# Editing a nanobody against ribosomal protein bS6

The target is the bacterial small ribosomal subunit protein bS6.

Target sequence: MPLYEHVMIARQDLSNTQAEGLIEHFGTVLSDNGGKLVDHEYWGVKTMAYKINKNRKGHYAFLRSDAPAPAVHEMERLMRLHDDVMRVLTIKVDEHAELPSVQMQKREERGDRRERR

Starting nanobody, numbered sequentially rather than by an antibody scheme: QVQLQESGGGLVQAGGSLRLSCAASGGISIRFIMAWFRQAPGKAREFAAGINLLMEDTDYEDSVKGRFTISRDNAKNTMYLQMNSLKPEDTAVYYCAALNTLNIPIRSPESEFNYWGKGTQVTVSS

This is the structural model for those sequences.
Amino acid sequence: MPLYEHVMIARQDLSNTQAEGLIEHFGTVLSDNGGKLVDHEYWGVKTMAYKINKNRKGHYAFLRSDAPAPAVHEMERLMRLHDDVMRVLTIKVDEHAELPSVQMQKREERGDRRERR
Amino acid sequence: QVQLQESGGGLVQAGGSLRLSCAASGGISIRFIMAWFRQAPGKAREFAAGINLLMEDTDYEDSVKGRFTISRDNAKNTMYLQMNSLKPEDTAVYYCAALNTLNIPIRSPESEFNYWGKGTQVTVSS
Repeated sequence: MPLYEHVMIARQDLSNTQAEGLIEHFGTVLSDNGGKLVDHEYWGVKTMAYKINKNRKGHYAFLRSDAPAPAVHEMERLMRLHDDVMRVLTIKVDEHAELPSVQMQKREERGDRRERR
Repeated sequence: QVQLQESGGGLVQAGGSLRLSCAASGGISIRFIMAWFRQAPGKAREFAAGINLLMEDTDYEDSVKGRFTISRDNAKNTMYLQMNSLKPEDTAVYYCAALNTLNIPIRSPESEFNYWGKGTQVTVSS
């Protein structure tokens, strides 16, 4: 099964609950099309490098999938059509590396792991 | 573990072009900044160009700006450096590097980068 990573950016005026609901919705799209959302992280509202519709921020969600390419294409198609999704980025990967992402580190004081290595 | 492999170096006349490739494997992620560094003979290794796919942003060292273009192929997990209008001063070993970012600028010191390729030689003759 091919492995992918995705970043979905949702418009900033959603609640955190609404943004997290999008993750569940698109996980279901993957499973309905023969794929699987293996795991995800909700990174919260972050500043983008450029503005989209005068917005400089968005809800960032990191998604990891094991899915055939057609399932990923359908999820991406639906994400691009969704009124609350501003952007989707997808890369194919050869493995799912460690979690939690450094992007989750803001309240975890034990282990102080900004860059492991 | 993340592994980076450069290719595409060689000998070229001044004014010519080369395209470097960096193939990434072993868990390279959309979360990483990727960059090219170069080390000219007798000099420190210095940042040349970088890309943050997550933020869709790029940065370049001033002396290569307008001549070099960094890009990334998400389907192949490969980064490229297109080098045009090459000068003898561009002669160096070029290294691919990667950093798992925590709001760190694309143009960061080499000490911030966790993963490195072996380098590829670019020689520009006059």

All structures here are computer models, and every effect on binding is predicted from them rather than measured.

## Trial 1: Ile28 to Phe

Q: The binder's Ile28, in CDR1, grazes the target's Val93. What does Phe do here?

A: The edit is predicted to improve binding, and this design becomes the baseline. Phe28 brushes the target's Ile91 as well as Val93, while binder Gly27 loses its backbone hydrogen bond to target Asp94 and CDR2 loses some packing. The ring may cover the nonpolar patch better, but such light contacts do not clearly explain the gain.

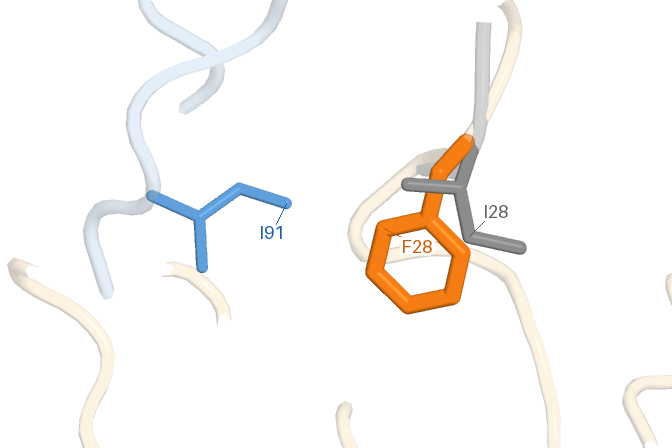
Ile28 to Phe near target Ile91, with the old side chain gray, the new one orange and target residues blue. The close-ups each come from a single predicted structure, whose polar contacts are dashed; only those that persist from model to model count as bonds in the text.

## Trial 2: Asp57 to Leu

Q: The binder's Asp57, in CDR2, has no lasting contact with the target. How does Leu compare?

A: It ranks about the same, so the baseline stays. Leu57 rests against the target's Ala49 and Tyr50, showing that added nonpolar contact need not bring a predicted gain.

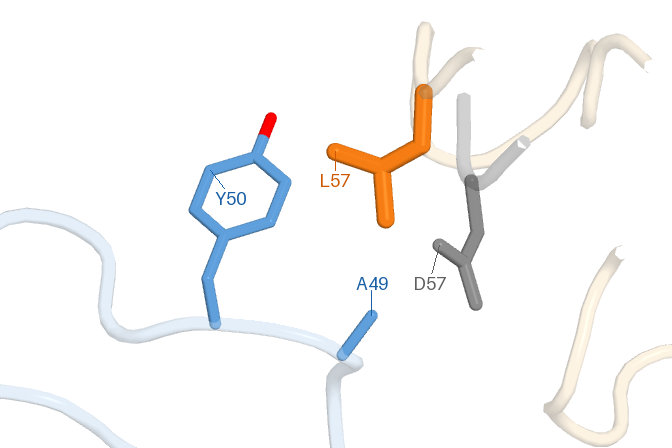
Asp57 to Leu beside target Ala49 and Tyr50.

## Trial 3: Asn100 to Gly

Q: In CDR3, the binder's Asn100 lightly touches the target's Val102 and Gln103. What happens when Gly removes the side chain?

A: The design ranks lower, and Asn stays. Gly100 makes no persistent contact, and binder Arg31 stops packing against target Gln103. Asn may help position nearby residues against this target loop.

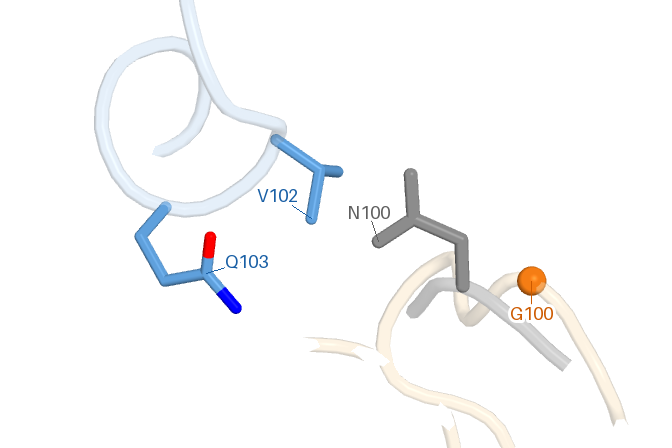
Asn100 to Gly beside target Val102 and Gln103.

## Trial 4: Thr101 to Ser

Q: The binder's Thr101, in CDR3, just reaches target Val102. What follows from trimming it to Ser?

A: Predicted binding is essentially unchanged, and the edit is not kept. Ser101 brushes the target's Val102 and Gln103, so Thr's methyl group seems to contribute little.

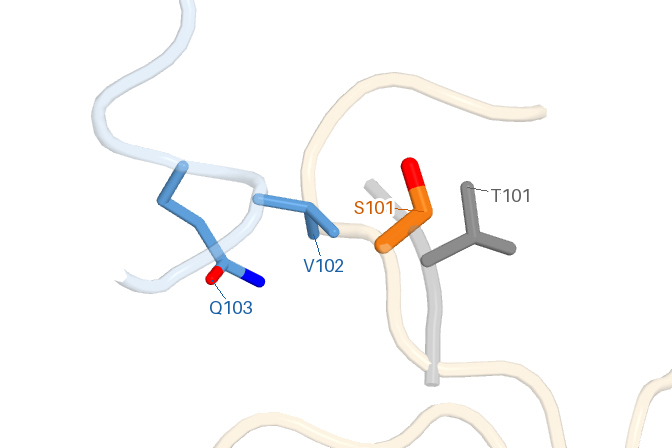
Thr101 to Ser beside target Val102 and Gln103.

## Trial 5: Asn100 to Arg

Q: What if the binder's Asn100, at the edge of target Val102 and Gln103, becomes a long, positively charged Arg?

A: This is predicted to impair binding, and the baseline stands. Arg100 only skims target Glu98. As with Gly100, binder Arg31 loses its packing against target Gln103, suggesting that both edits disturb the local fit without compensating for it.

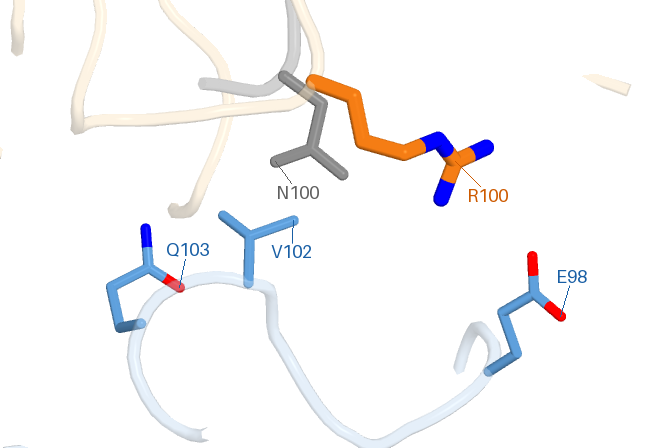
Asn100 to Arg with target Glu98, Val102 and Gln103.

## Trial 6: Gly26 to Trp, Ser29 to Arg, Glu56 to Tyr

Q: In the binder's CDR1, the Gly26 backbone hydrogen-bonds to target Asp94, and Ser29 to target Glu5. In CDR2, Glu56 forms a salt bridge with target Arg87. How do Trp26, Arg29 and Tyr56 fare together?

A: They rank lower and are dropped. In a shifted pose, Trp26 lies against target Ile91 and Asp94, and Arg29 hardly reaches Glu5. Tyr56 leans on target Arg87 and hydrogen-bonds to the Val88 backbone. Losing the original hydrogen bonds and salt bridge may outweigh the new contacts, but no single edit can be blamed.

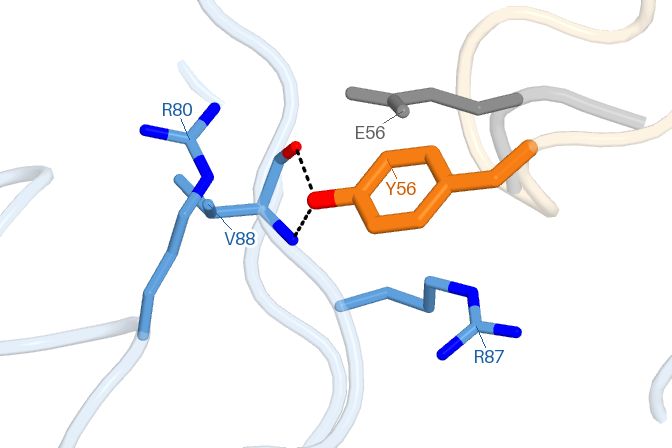
Glu56 to Tyr near target Arg80, Arg87 and Val88, with the old binder laid onto the new pose.

## Trial 7: Gly26 to Val, Glu56 to Ile, Leu102 to Tyr

Q: Binder Gly26 bonds to target Asp94, binder Glu56 pairs with target Arg87, and CDR3's Leu102 sits against target Gln103. What do Val26, Ile56 and Tyr102 do?

A: They are predicted to impair binding greatly and are not kept. No reliable pose emerges, so contacts cannot explain the result. Ile cannot form a salt bridge, but its share of the effect is unknown.

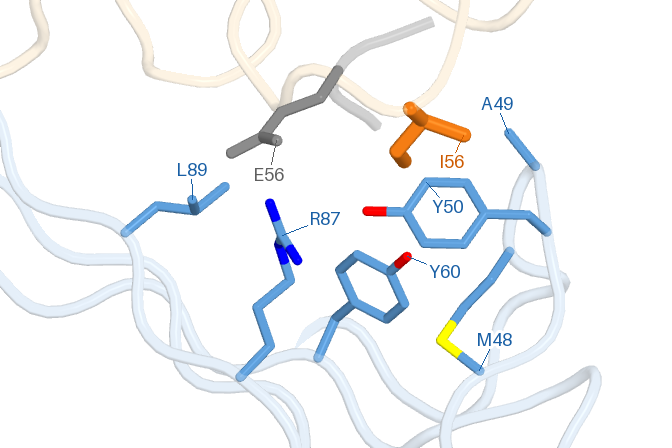
Glu56 to Ile near target Tyr50, Tyr60 and Arg87, with the variant laid onto the earlier pose.

## Trial 8: Leu53 to Val

Q: The binder's Leu53, in CDR2, makes glancing contact with target Leu89. Does shortening it to Val matter?

A: The ranking hardly moves, and Leu stays. Val53 keeps the same faint contact, while binder Leu54 gains packing against target Tyr60 and a backbone hydrogen bond to Arg87. Position 53 may tolerate the swap because it is peripheral.

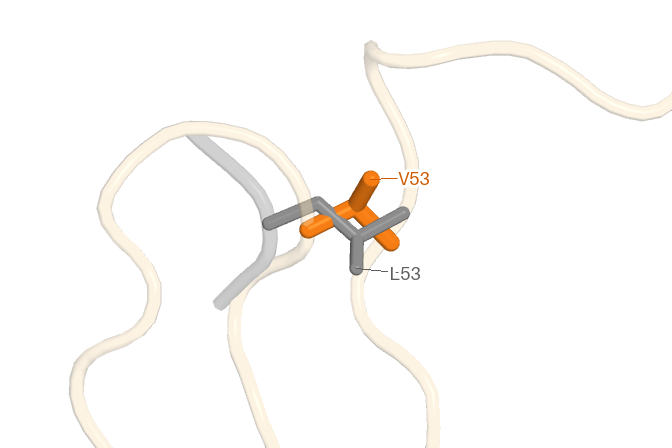
Leu53 to Val, with no target residue close enough to be drawn.

## Trial 9: Gly26 to Ser, Gly27 to Pro, Leu54 to Val

Q: Binder Gly26 bonds to target Asp94, and its neighbor Gly27 grazes target Glu95 and Ala97. CDR2's Leu54 rests on target Val7 and Trp43. What comes of Ser26, Pro27 and Val54?

A: The design ranks far lower, leaving the baseline in place. Its pose is too uncertain to read. Pro might restrict CDR1, or Val might be too short for its patch, but the trial does not separate the edits.

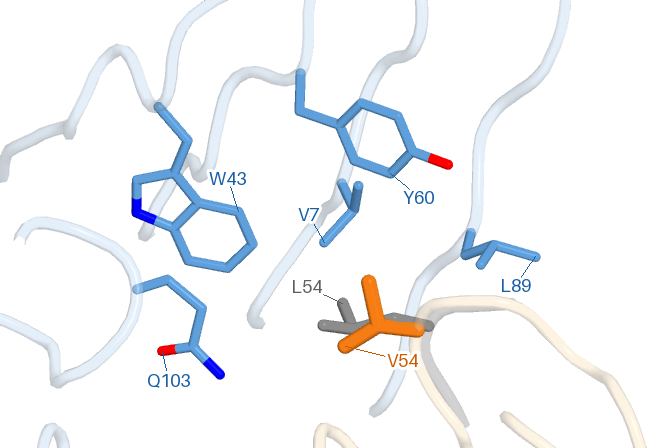
Leu54 to Val near target Val7, Trp43 and Tyr60, with the variant laid onto the earlier pose.

## Trial 10: Leu54 to Ile

Q: Binder Leu54 contacts target Val7 and Trp43. How does its isomer Ile compare?

A: Ile is predicted to improve binding and joins Phe28 in the baseline. It keeps both contacts and adds target Tyr60, while binder Leu102 loses its packing against target Gln103. Ile's branching may fit this hydrophobic strand surface better. Reaching Tyr60 is probably not the whole reason, since Leu54 does so in trial 8 without a gain.

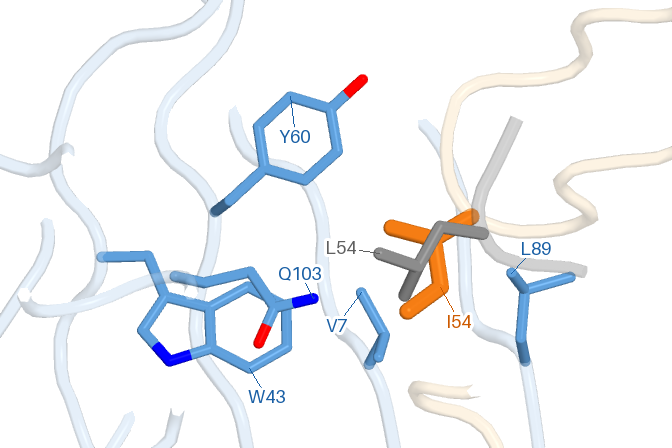
Leu54 to Ile among target Val7, Trp43 and Tyr60.

## Trial 11: Ile30 to Leu

Q: The binder's Ile30, in CDR1, makes a backbone hydrogen bond to target Glu5 and nestles among Glu5, Val7, Phe62, Leu89 and Ile91. What does Leu do here?

A: It ranks lower, so the baseline keeps Ile. Leu30 preserves the hydrogen bond but trades target Phe62 for His6, and binder Glu56 loses packing against target Arg87. In this pose, Leu seems a poorer fit for the hydrophobic patch.

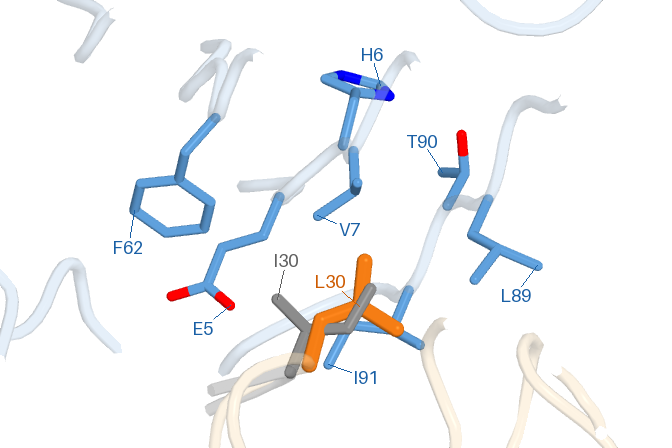
Ile30 to Leu among target Glu5, His6, Val7, Phe62, Leu89 and Ile91.

## Trial 12: Ile30 to Leu, Asn100 to Tyr, Thr101 to Gly

Q: In the baseline binder, Ile30 occupies that same patch, Asn100 now has no stable target contact, and Thr101 grazes target Val102. How do Leu30, Tyr100 and Gly101 fare together?

A: The design ranks far higher, and all three edits enter the baseline. The pose shifts, with Tyr100 lying against target Leu99, Pro100, Val102 and Gln105 and hydrogen-bonding to the Pro100 backbone. Leu30 retains only target Glu5 and Ile91, and Gly101 makes no lasting contact. The binder's Arg31, Phe32 and Met55 gain packing against target Val102, Leu99 and Lys46, respectively.

A closer fit to the target loop plausibly explains the gain, although this trial alone cannot divide the credit. An edit that ranks lower alone, as Leu30 does, can still belong to a combination that ranks higher.

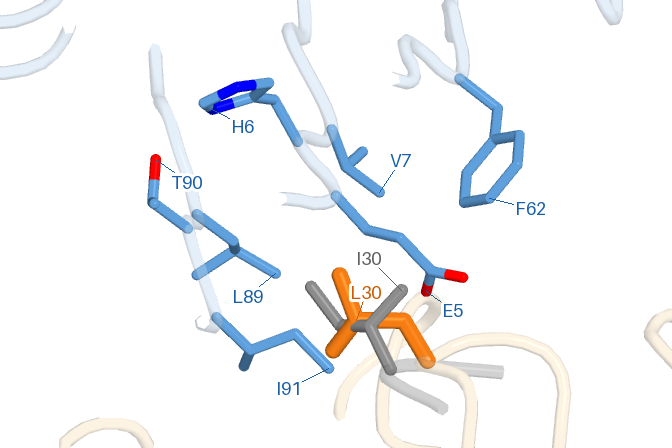
Ile30 to Leu with target Glu5, Val7, Phe62, Leu89 and Ile91.

## Trial 13: Glu56 to Met, Tyr100 to Lys, Glu112 to Tyr

Q: Binder Glu56 hydrogen-bonds to target Tyr50 and pairs with Arg87. Binder Tyr100 lies along the target loop around Pro100, while Glu112, also in CDR3, has no regular target partner. What do Met56, Lys100 and Tyr112 do?

A: Together they are predicted to impair binding severely, and none is kept. The pose shifts, and Met56 meets target Tyr50, Ile52 and Arg87 without the polar bonds. Neither Lys100 nor Tyr112 settles against the target. Lost interactions at either 56 or 100 could account for the drop.

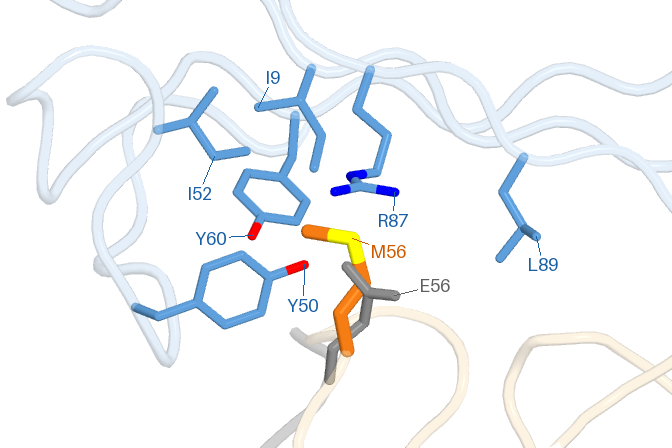
Glu56 to Met near target Tyr50, Ile52 and Arg87.

## Trial 14: Tyr100 to Lys

Q: Binder Tyr100 contacts target Leu99, Pro100, Val102 and Gln105. What happens when Lys is the only edit?

A: The design ranks far lower, so Tyr stays. Lys100 holds none of those contacts, the pose shifts, and binder Arg31 and Phe32 come away from target Val102 and Leu99. This edit suffices for a large drop, probably because a flexible, charged chain cannot replace a broad ring against the largely nonpolar loop.

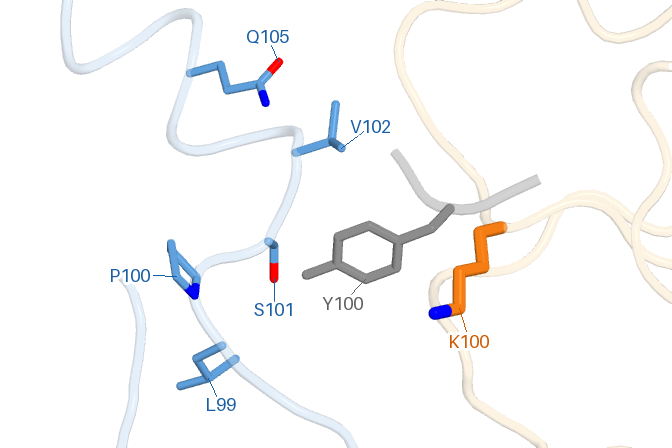
Tyr100 to Lys beside target Leu99, Pro100, Val102 and Gln105.

## Trial 15: Glu112 to Arg

Q: The binder's Glu112 does not consistently touch the target. What does reversing its charge with Arg do?

A: Predicted binding stays about level, and the baseline is unchanged. Arg112 also finds no partner, which may explain the tolerance. Binder Arg31 loses packing against target Val102, and binder Asn103 loses a hydrogen bond to target Lys46, at no evident cost.

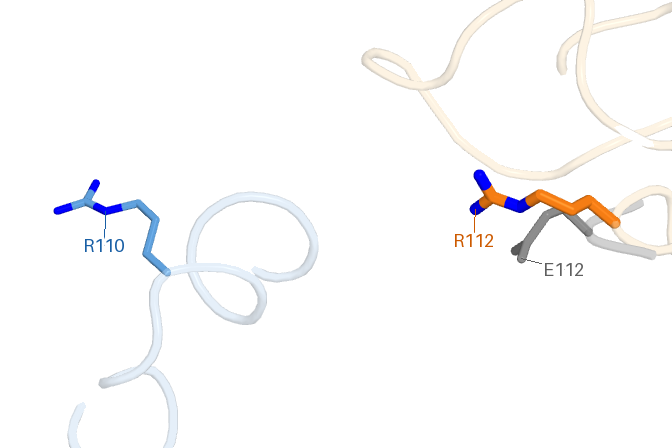
Glu112 to Arg with target Arg110.

## Trial 16: Tyr100 to Asp

Q: Binder Tyr100 covers the target loop and bonds to its Pro100 backbone. How does a short, negatively charged Asp compare?

A: Asp is predicted to impair binding sharply and is not adopted. The pose shifts, Asp100 merely brushes target Val102, and binder Arg31 loses packing against target Phe62 and Val102. Since both charges rank far below Tyr, the likely cause is the loss of its ring and hydrogen bond rather than the sign of the charge.

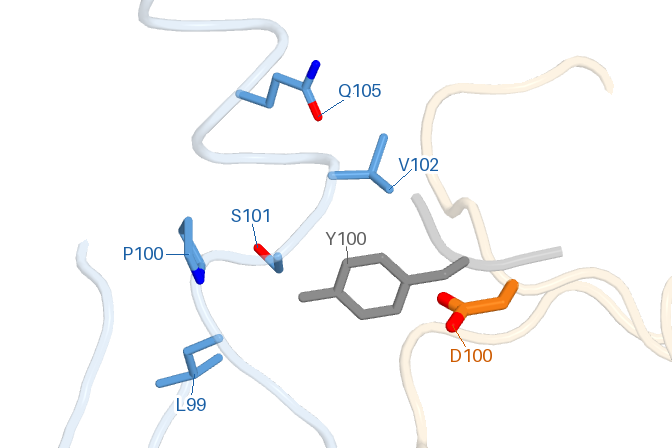
Tyr100 to Asp beside target Leu99, Pro100, Val102 and Gln105.

## The final design

The best design comes from trial 12 and ranks far higher than the start, with a confidently predicted interface. It carries Ile28 to Phe, Ile30 to Leu, Leu54 to Ile, Asn100 to Tyr and Thr101 to Gly.

Final sequence: QVQLQESGGGLVQAGGSLRLSCAASGGFSLRFIMAWFRQAPGKAREFAAGINLIMEDTDYEDSVKGRFTISRDNAKNTMYLQMNSLKPEDTAVYYCAALYGLNIPIRSPESEFNYWGKGTQVTVSS

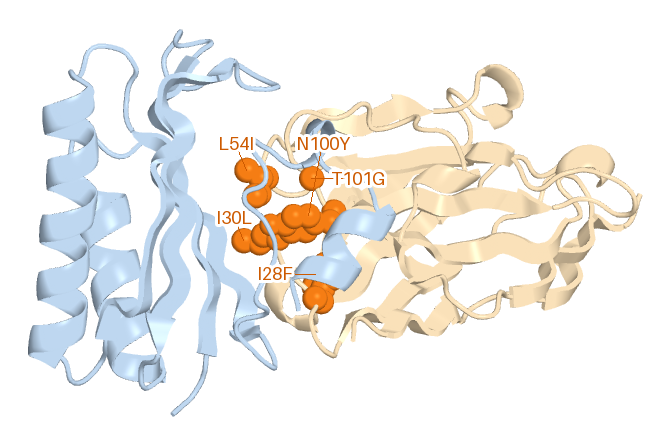
The final complex, with the target pale blue, the binder pale orange and side chains that differ from the start as orange spheres.

## What this target wants from a binder

The predictions favor Tyr at binder position 100, against the target's Leu99, Pro100 and Val102, and hydrophobic Ile at 54, against Val7, Trp43 and Tyr60. They also favor aromatic Phe at 28, beside target Ile91. Position 30 carries an aliphatic side chain: Ile ranks higher in the direct comparison, although the best design has Leu.

Other modelled contacts look worth keeping, though no single edit tests them. Binder Gly26 bonds to target Asp94, Ser29 to target Glu5, and acidic Glu56 to target Tyr50 and Arg87. Binder Arg31 forms a salt bridge with target Glu5 while spanning Trp43, Phe62, Leu99 and Val102.

The edits tried alone at binder positions 53, 57, 101 and 112 make little predicted difference. The predictions argue against Gly or a charged residue at 100, and against the tested combinations that replace Gly26 along with Glu56 or Leu54.